Student: Which surface does this minibinder cover? The target is a PTS EIIA type-4 domain-containing protein from Pediococcus.

Target: MTKIKTIITGHGNFANGIKSSLLLLASLPENYYFVDFEESMSPDQLSETFEQILQPNEEFVFFTDLLGGTPFKEAAKLSVNNRKVEVVTGCNLGALLETIYNSYENVSDYANDLIKISKQGTQLLKLDSSPIQPEDNTEFDDGI

Starting binder: RTKADFRREFEQLRAENPGWIGAQSVVRFMALHIVLPPEEMMNLLDFMDEYQEEHADEPGMRV

Folding the sequences together gives this model.
């Protein structure tokens, strides 16, 4: 069974912060990698780190902190012509915890599950304040 | 689309949204283009690299 590698990457100490939280809450499998994009790094140095983790014919998912940031862009460059590489943004602890013990047959199923779970895990706590009428409109677009 | 096409679109987006800082512009533009053919995605990524280098002093542009 081929193990899909997960690369958590982001700005500053993002990846190490996520790692710290994961270690508190779960047993961390060997196929997880944590790469911070530090102030002293160039984009090329970051890409070289990613490539050292990659092996030919392996499958992996990047889980980046920020859409359009340098970690995302360098990951996207590696994904463009390689269908065994997926890139998911908006890395969060909840999606990692819910997937950390799962097995996936392919990288696409894994990446799709990460984004699905990420969306499910981002909620506004709504407290029933009856008898006050709840606002039933979807006002989420005001947070552009 | 070419790099020149993406530059024109990005500059138009920024002109229509003059209150956005660089980071907001980048995130919003990428959200509009998260689904592209591989060649166009590479052109977009190359354009963004060029633009961010050209505007390195702009707050939030180098993300």
């Amino acid at each position: 069974m081929t193990k899909i590698k997960t690369i958590i990457t982001g700005h500053g100490n993002f990846a190490n912060g996520i790692k710290s939280s994961l270690l508190l809450l779960a047993s961390l499998p060997e196929n997880y990698y944590f790469v911070d994009f530090e102030e002293s790094m160039s984009p090329d140095q970051l890409s070289e780190t990613f490539e050292q983790i990659l092996q030919p014919n392996e499958e992996f998912v990047f889980f980046t902190d920020l859409l359009g940031g340098t970690p995302f862009k360098e990951a996207a460059k590696l994904s463009v012509n390689n269908r065994k590489v997926e890139v998911v943004t908006g890395c969060n602890l909840g999606a990692l915890l819910e997937t950390i013990y799962n097995s996936y047959e392919n990288v696409s199923d894994y990446a799709n599950d990460l984004i699905k779970i990420s969306k499910q895990g981002t909620q506004l706590l709504k407290l029933d304040s009856s008898p006050i009428q709840p606002e039933d409109n979807t006002e989420f677009d005001d947070g552009i | 689309r070419t790099k020149a096409d993406f530059r024109r679109e990005f500059e138009q987006l920024r002109a229509e949204n003059p209150g956005w800082i660089g980071a907001q512009s980048v995130v919003r533009f990428m959200a509009l283009h998260i689904v592209l053919p591989p060649e166009e995605m590479m052109n977009l990524l190359d354009f963004m690299d060029e633009y961010q280098e050209e505007h390195a002093d702009e707050p939030g542009m180098r993300v």

Tutor: It covers a target helix bearing F72, K73, A76, K77 and V80, plus loop residues H11 and L66 to G69. The structures and binding effects here are all computed predictions, not measurements. Each step mutates the template, meaning the best design so far.

Student: Binder I34 rests on target F72, and binder D49 forms salt bridges with K73 and K77. What do I34L and D49E do?

Tutor: The pair underperforms in silico. L34 only grazes the target, while E49 keeps the bridge to K77 but loses K73. Either loss could be responsible.

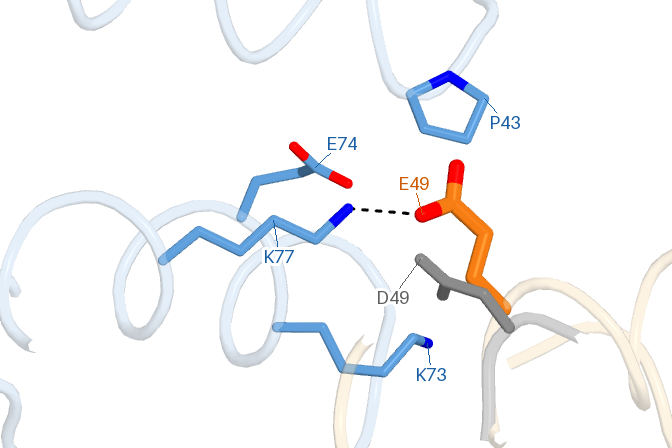
D49E near target K73, E74 and K77, with the old side chain gray, the new one orange and target residues blue. Only one of the repeated predictions is pictured each time, with dashes for its possible hydrogen bonds; a bond that most other predictions lack is treated as absent in the text.

Student: How about V27T with M30F? V27 brushes target L66 and L67, and M30 lies against L67, G68 and F72.

Tutor: This design is predicted to bind more tightly and becomes the template. T27 touches target L67 and hydrogen-bonds to its backbone, while F30 keeps methionine's partners and adds K73. Both the hydroxyl and the broad ring plausibly help.

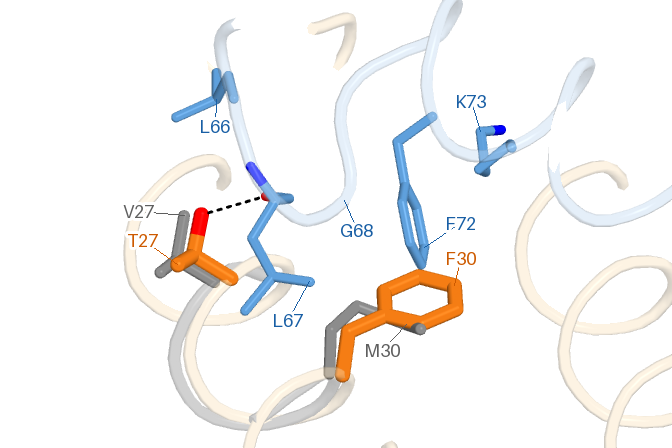
V27T and M30F beside target L67, G68, F72 and K73.

Student: In the binder's third helix, M41 touches target V80, and L45 sits against K73, A76 and K77. What about M41Y and L45H?

Tutor: Binding is less likely, by the model. Both new side chains hydrogen-bond to the backbone of target K73, but H45 lacks the A76 contact and binder D49 loses its K77 bridge. Polar groups may suit this patch poorly.

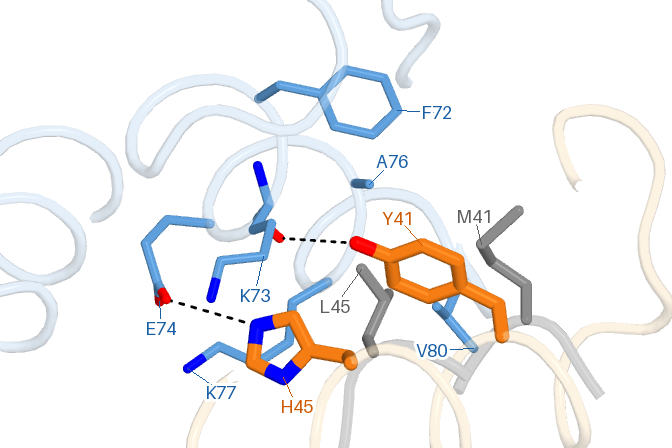
M41Y and L45H with target K73, A76, K77 and V80.

Student: The binder's terminal V63 touches target G69, and its backbone hydrogen-bonds to H11 and T70. Does V63T matter?

Tutor: The prediction is essentially unchanged, so the template keeps valine. T63 has the same partners, probably because backbone bonds depend little on this swap.

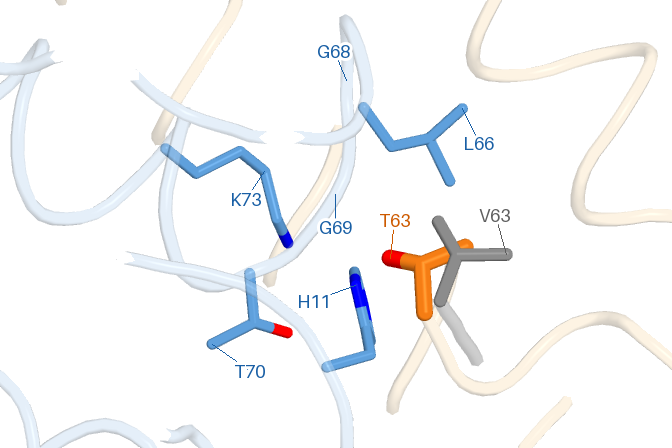
V63T near target H11, G69 and T70.

Student: And T27V with F30L? T27 bonds to target L67, and F30 spans L67, G68, F72 and K73.

Tutor: Predicted binding is far weaker. V27 cannot make the hydrogen bond, L30 loses L67 and F72, and binder V26 leaves target G68. The hold on this loop appears to loosen.

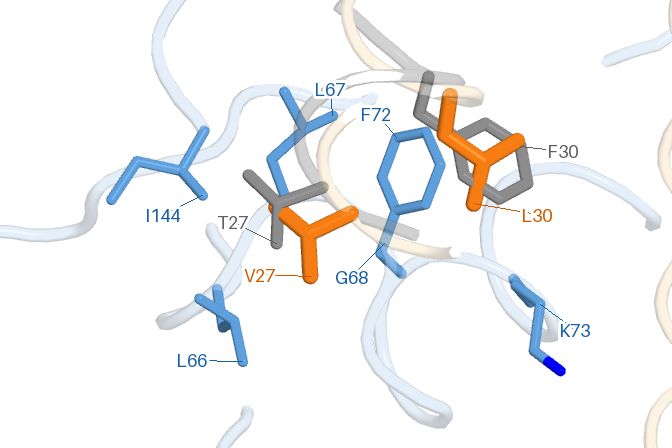
T27V and F30L beside target L67, G68, F72 and K73.

Student: Binder P38 meets target V80, and L45 meets K73, A76 and K77. What happens with P38E and L45E?

Tutor: They underperform badly in silico. The model cannot place the binder reliably, so there are no new contacts to interpret. Perhaps burying charge against nonpolar surface costs too much, even with lysines nearby.

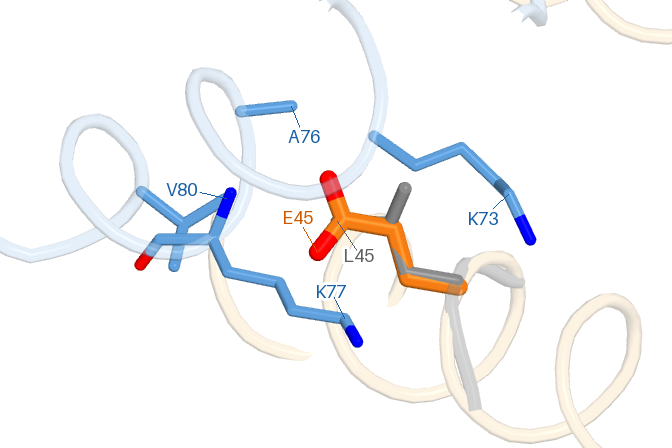
L45E laid onto the earlier design's pose, with target K73, A76, K77 and V80.

Student: What about D49S alone, replacing the aspartate that bridges target K73 and K77?

Tutor: It is predicted to bind more weakly. Short, neutral serine hardly reaches either lysine. The salt bridges seem worth having, despite the like charge of target E74 nearby.

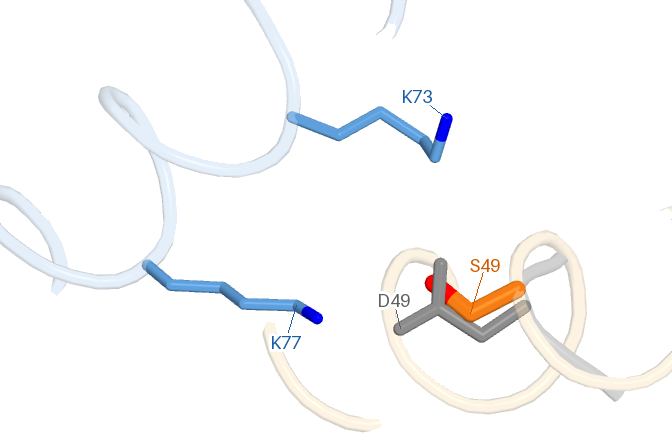
D49S with target K73 and K77.

Student: Take F30A with V63H. The ring covers target L67, G68, F72 and K73, while the valine meets H11, G69 and T70.

Tutor: The model finds binding much less likely. A30 retains only L67. H63 keeps the backbone bonds but trades G69 for contact with target H11 and F37. Losing the ring is a likely cause, though this step doesn't isolate it.

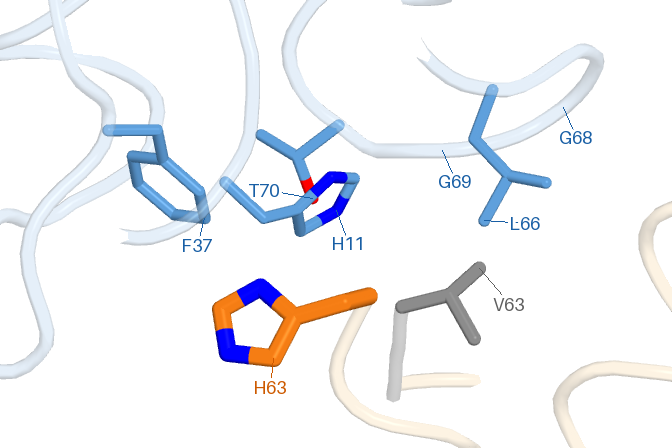
V63H among target H11, F37, G69 and T70.

Student: Binder Q52 hydrogen-bonds to target K73. How does Q52E fare?

Tutor: It outperforms the template in silico and is carried forward. The hydrogen bond becomes a salt bridge. Glutamate has nearly glutamine's shape, so the gain probably comes from its charge complementing the lysine.

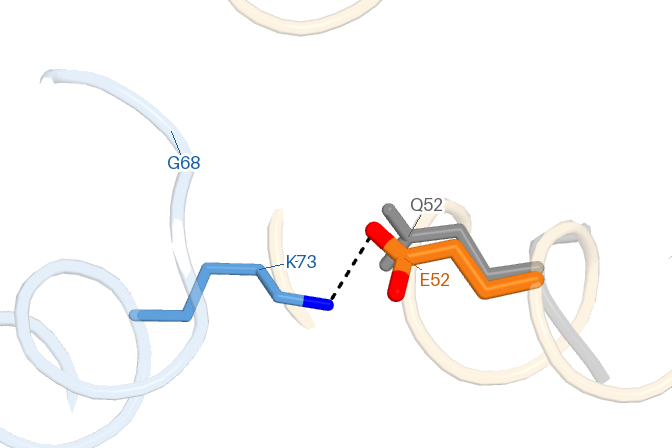
Q52E near target G68 and K73.

Student: What does L45A do, given that the leucine lies across target K73, A76 and K77?

Tutor: It weakens predicted binding. A45 reaches only K77. Leucine presumably fills the space between target A76 and the lysines' hydrocarbon stems, which a methyl group cannot do.

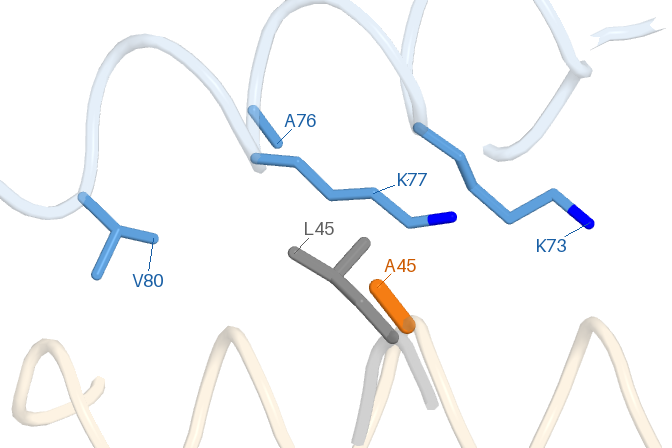
L45A facing target K73, A76 and K77.

Student: Now R28E with V63T. R28 has no stable target partner in this template, and V63 still meets target H11, G69 and T70.

Tutor: Together they are predicted to bind more tightly, and both enter the template. T63 keeps those contacts and adds a side-chain hydrogen bond to T70, while E28 finds no lasting partner. Since V63T alone was neutral on an earlier template, the charge reversal may contribute, but the contacts don't settle it.

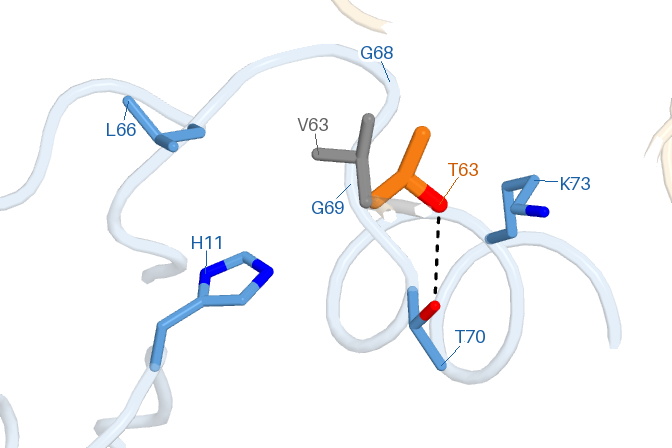
V63T alongside target H11, G69 and T70.

Student: What about F30M and M42F? F30 covers the target's loop plus F72 and K73, and M42 touches target V80.

Tutor: That variant underperforms by a wide margin in silico. M30 loses K73, and F42 makes no consistent contact. Binder R62 gains bonds to the target backbone at E39 and M41, apparently without making up the difference.

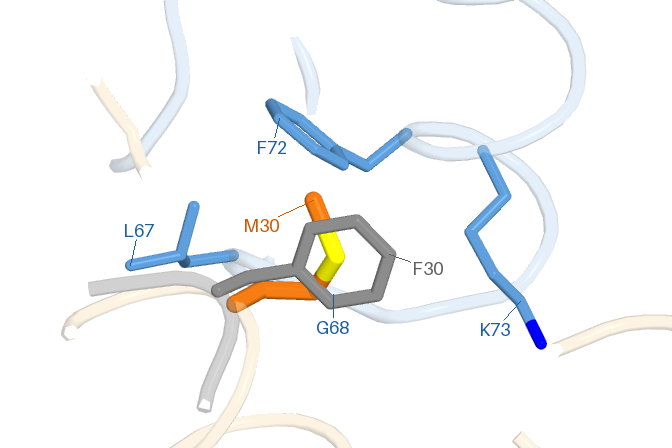
F30M against target L67, G68, F72 and K73.

Student: And F30Y alone, where phenylalanine touches target L67, G68, F72 and K73?

Tutor: By the model, it is less likely to bind. Y30 keeps all those partners, but binder M48 loses its contact with target K73. The added hydroxyl may disturb neighboring side chains or be costly to bury.

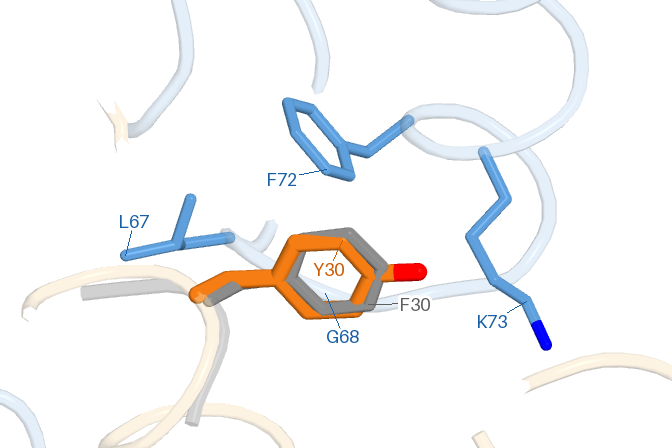
F30Y with target L67, G68, F72 and K73.

Student: Both F30 and M48 lean on target K73, with F30 also on L67, G68 and F72. What follows from F30G and M48R?

Tutor: The design is expected to bind far more weakly. G30 has no stable contact, and binder T27 lets go of L67. R48 still touches K73 and bonds to the backbone of target G68, and binder A31 and R62 gain contacts, but these seem a poor substitute for the ring.

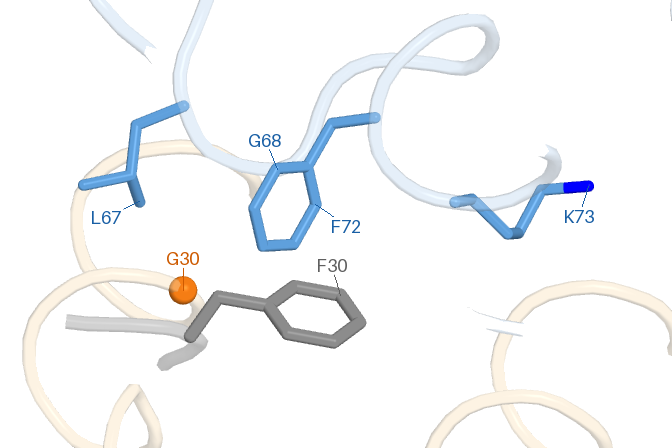
F30G beside target L67, G68, F72 and K73.

Student: How does L45A fare on the present template, with leucine still against target K73, A76 and K77?

Tutor: Here it underperforms heavily in silico. Again A45 touches only K77, probably leaving a gap. The contacts don't explain why the penalty is larger this time.

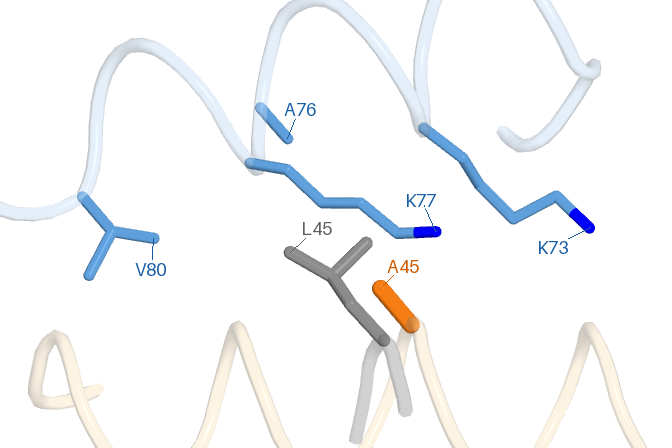
L45A near target K73, A76, K77 and V80.

Student: Suppose the step is P38L with L45I, changing the proline on target V80 and the leucine on K73, A76 and K77.

Tutor: Modelled binding is much weaker. L38 still meets V80, but I45 misses A76, and binder I34, M41 and M48 lose their contacts. Isoleucine's different branching or the loss of proline might shift the helix.

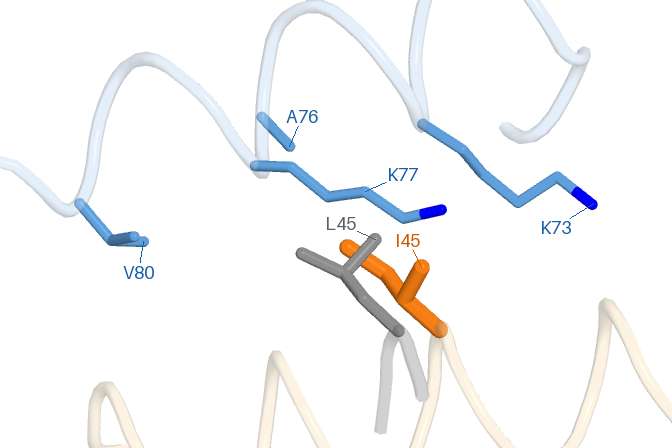
L45I facing target K73, A76, K77 and V80.

Student: And P38L with T63I? P38 touches target V80, while T63 touches G69 and bonds to H11 and T70.

Tutor: This pair is far less likely to bind, by the model. L38 keeps V80. I63 keeps the backbone bonds and adds target L66 and G68, but loses the side-chain bond to T70. Valine also lacks that hydroxyl and was tolerated, so I suspect isoleucine's bulk or the missing proline.

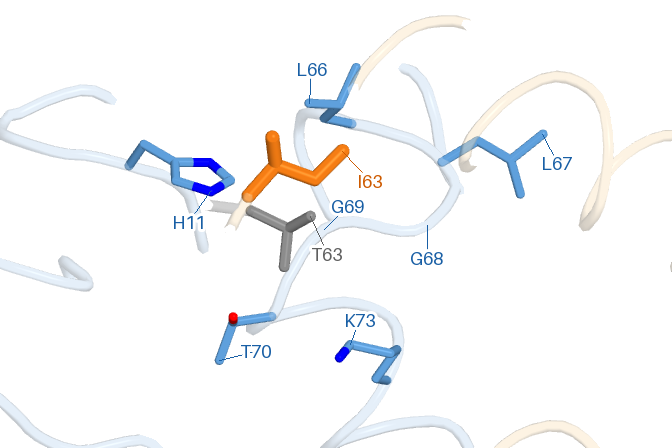
T63I among target H11, L66, G68, G69 and T70.

Student: Which design comes out best overall?

Tutor: The one carrying V27T, R28E, M30F, Q52E and V63T. It is predicted to bind far more tightly than the start, with a confidently modelled interface.

Final binder: RTKADFRREFEQLRAENPGWIGAQSVTEFFALHIVLPPEEMMNLLDFMDEYEEEHADEPGMRT

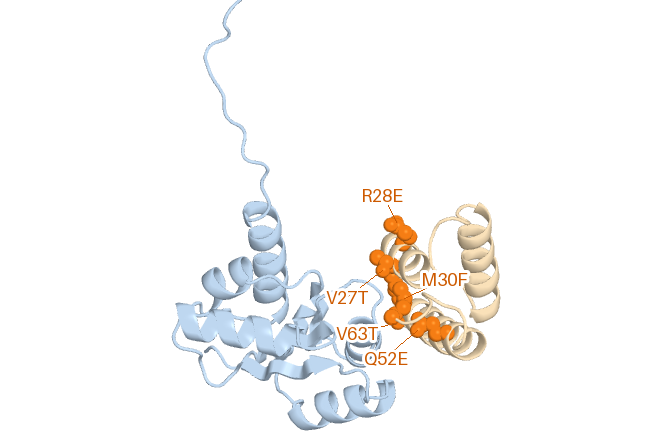
The final complex, with the target pale blue, the binder pale orange and side chains that differ from the start as orange spheres.

Student: So what does this target want from a binder?

Tutor: The predictions favor phenylalanine at binder position 30, across target L67, G68, F72 and K73, and leucine at 45, against A76 and the lysine stems. They also favor acidic partners for those lysines: binder D49 for K73 and K77, and E52 for K73.

Binder T27 and T63 supply hydrogen bonds to target L67 and T70, though both entered the template alongside other mutations. Nonpolar binder residues complete the interface, with I34 on target F72 and P38, M41 and M42 around V80.

The predictions argue against shrinking binder 30 or 45, adding a hydroxyl to the ring at 30, or removing the charge at 49. Polar residues at 45 and replacements for P38 also look unfavorable, although that evidence comes only from paired mutations.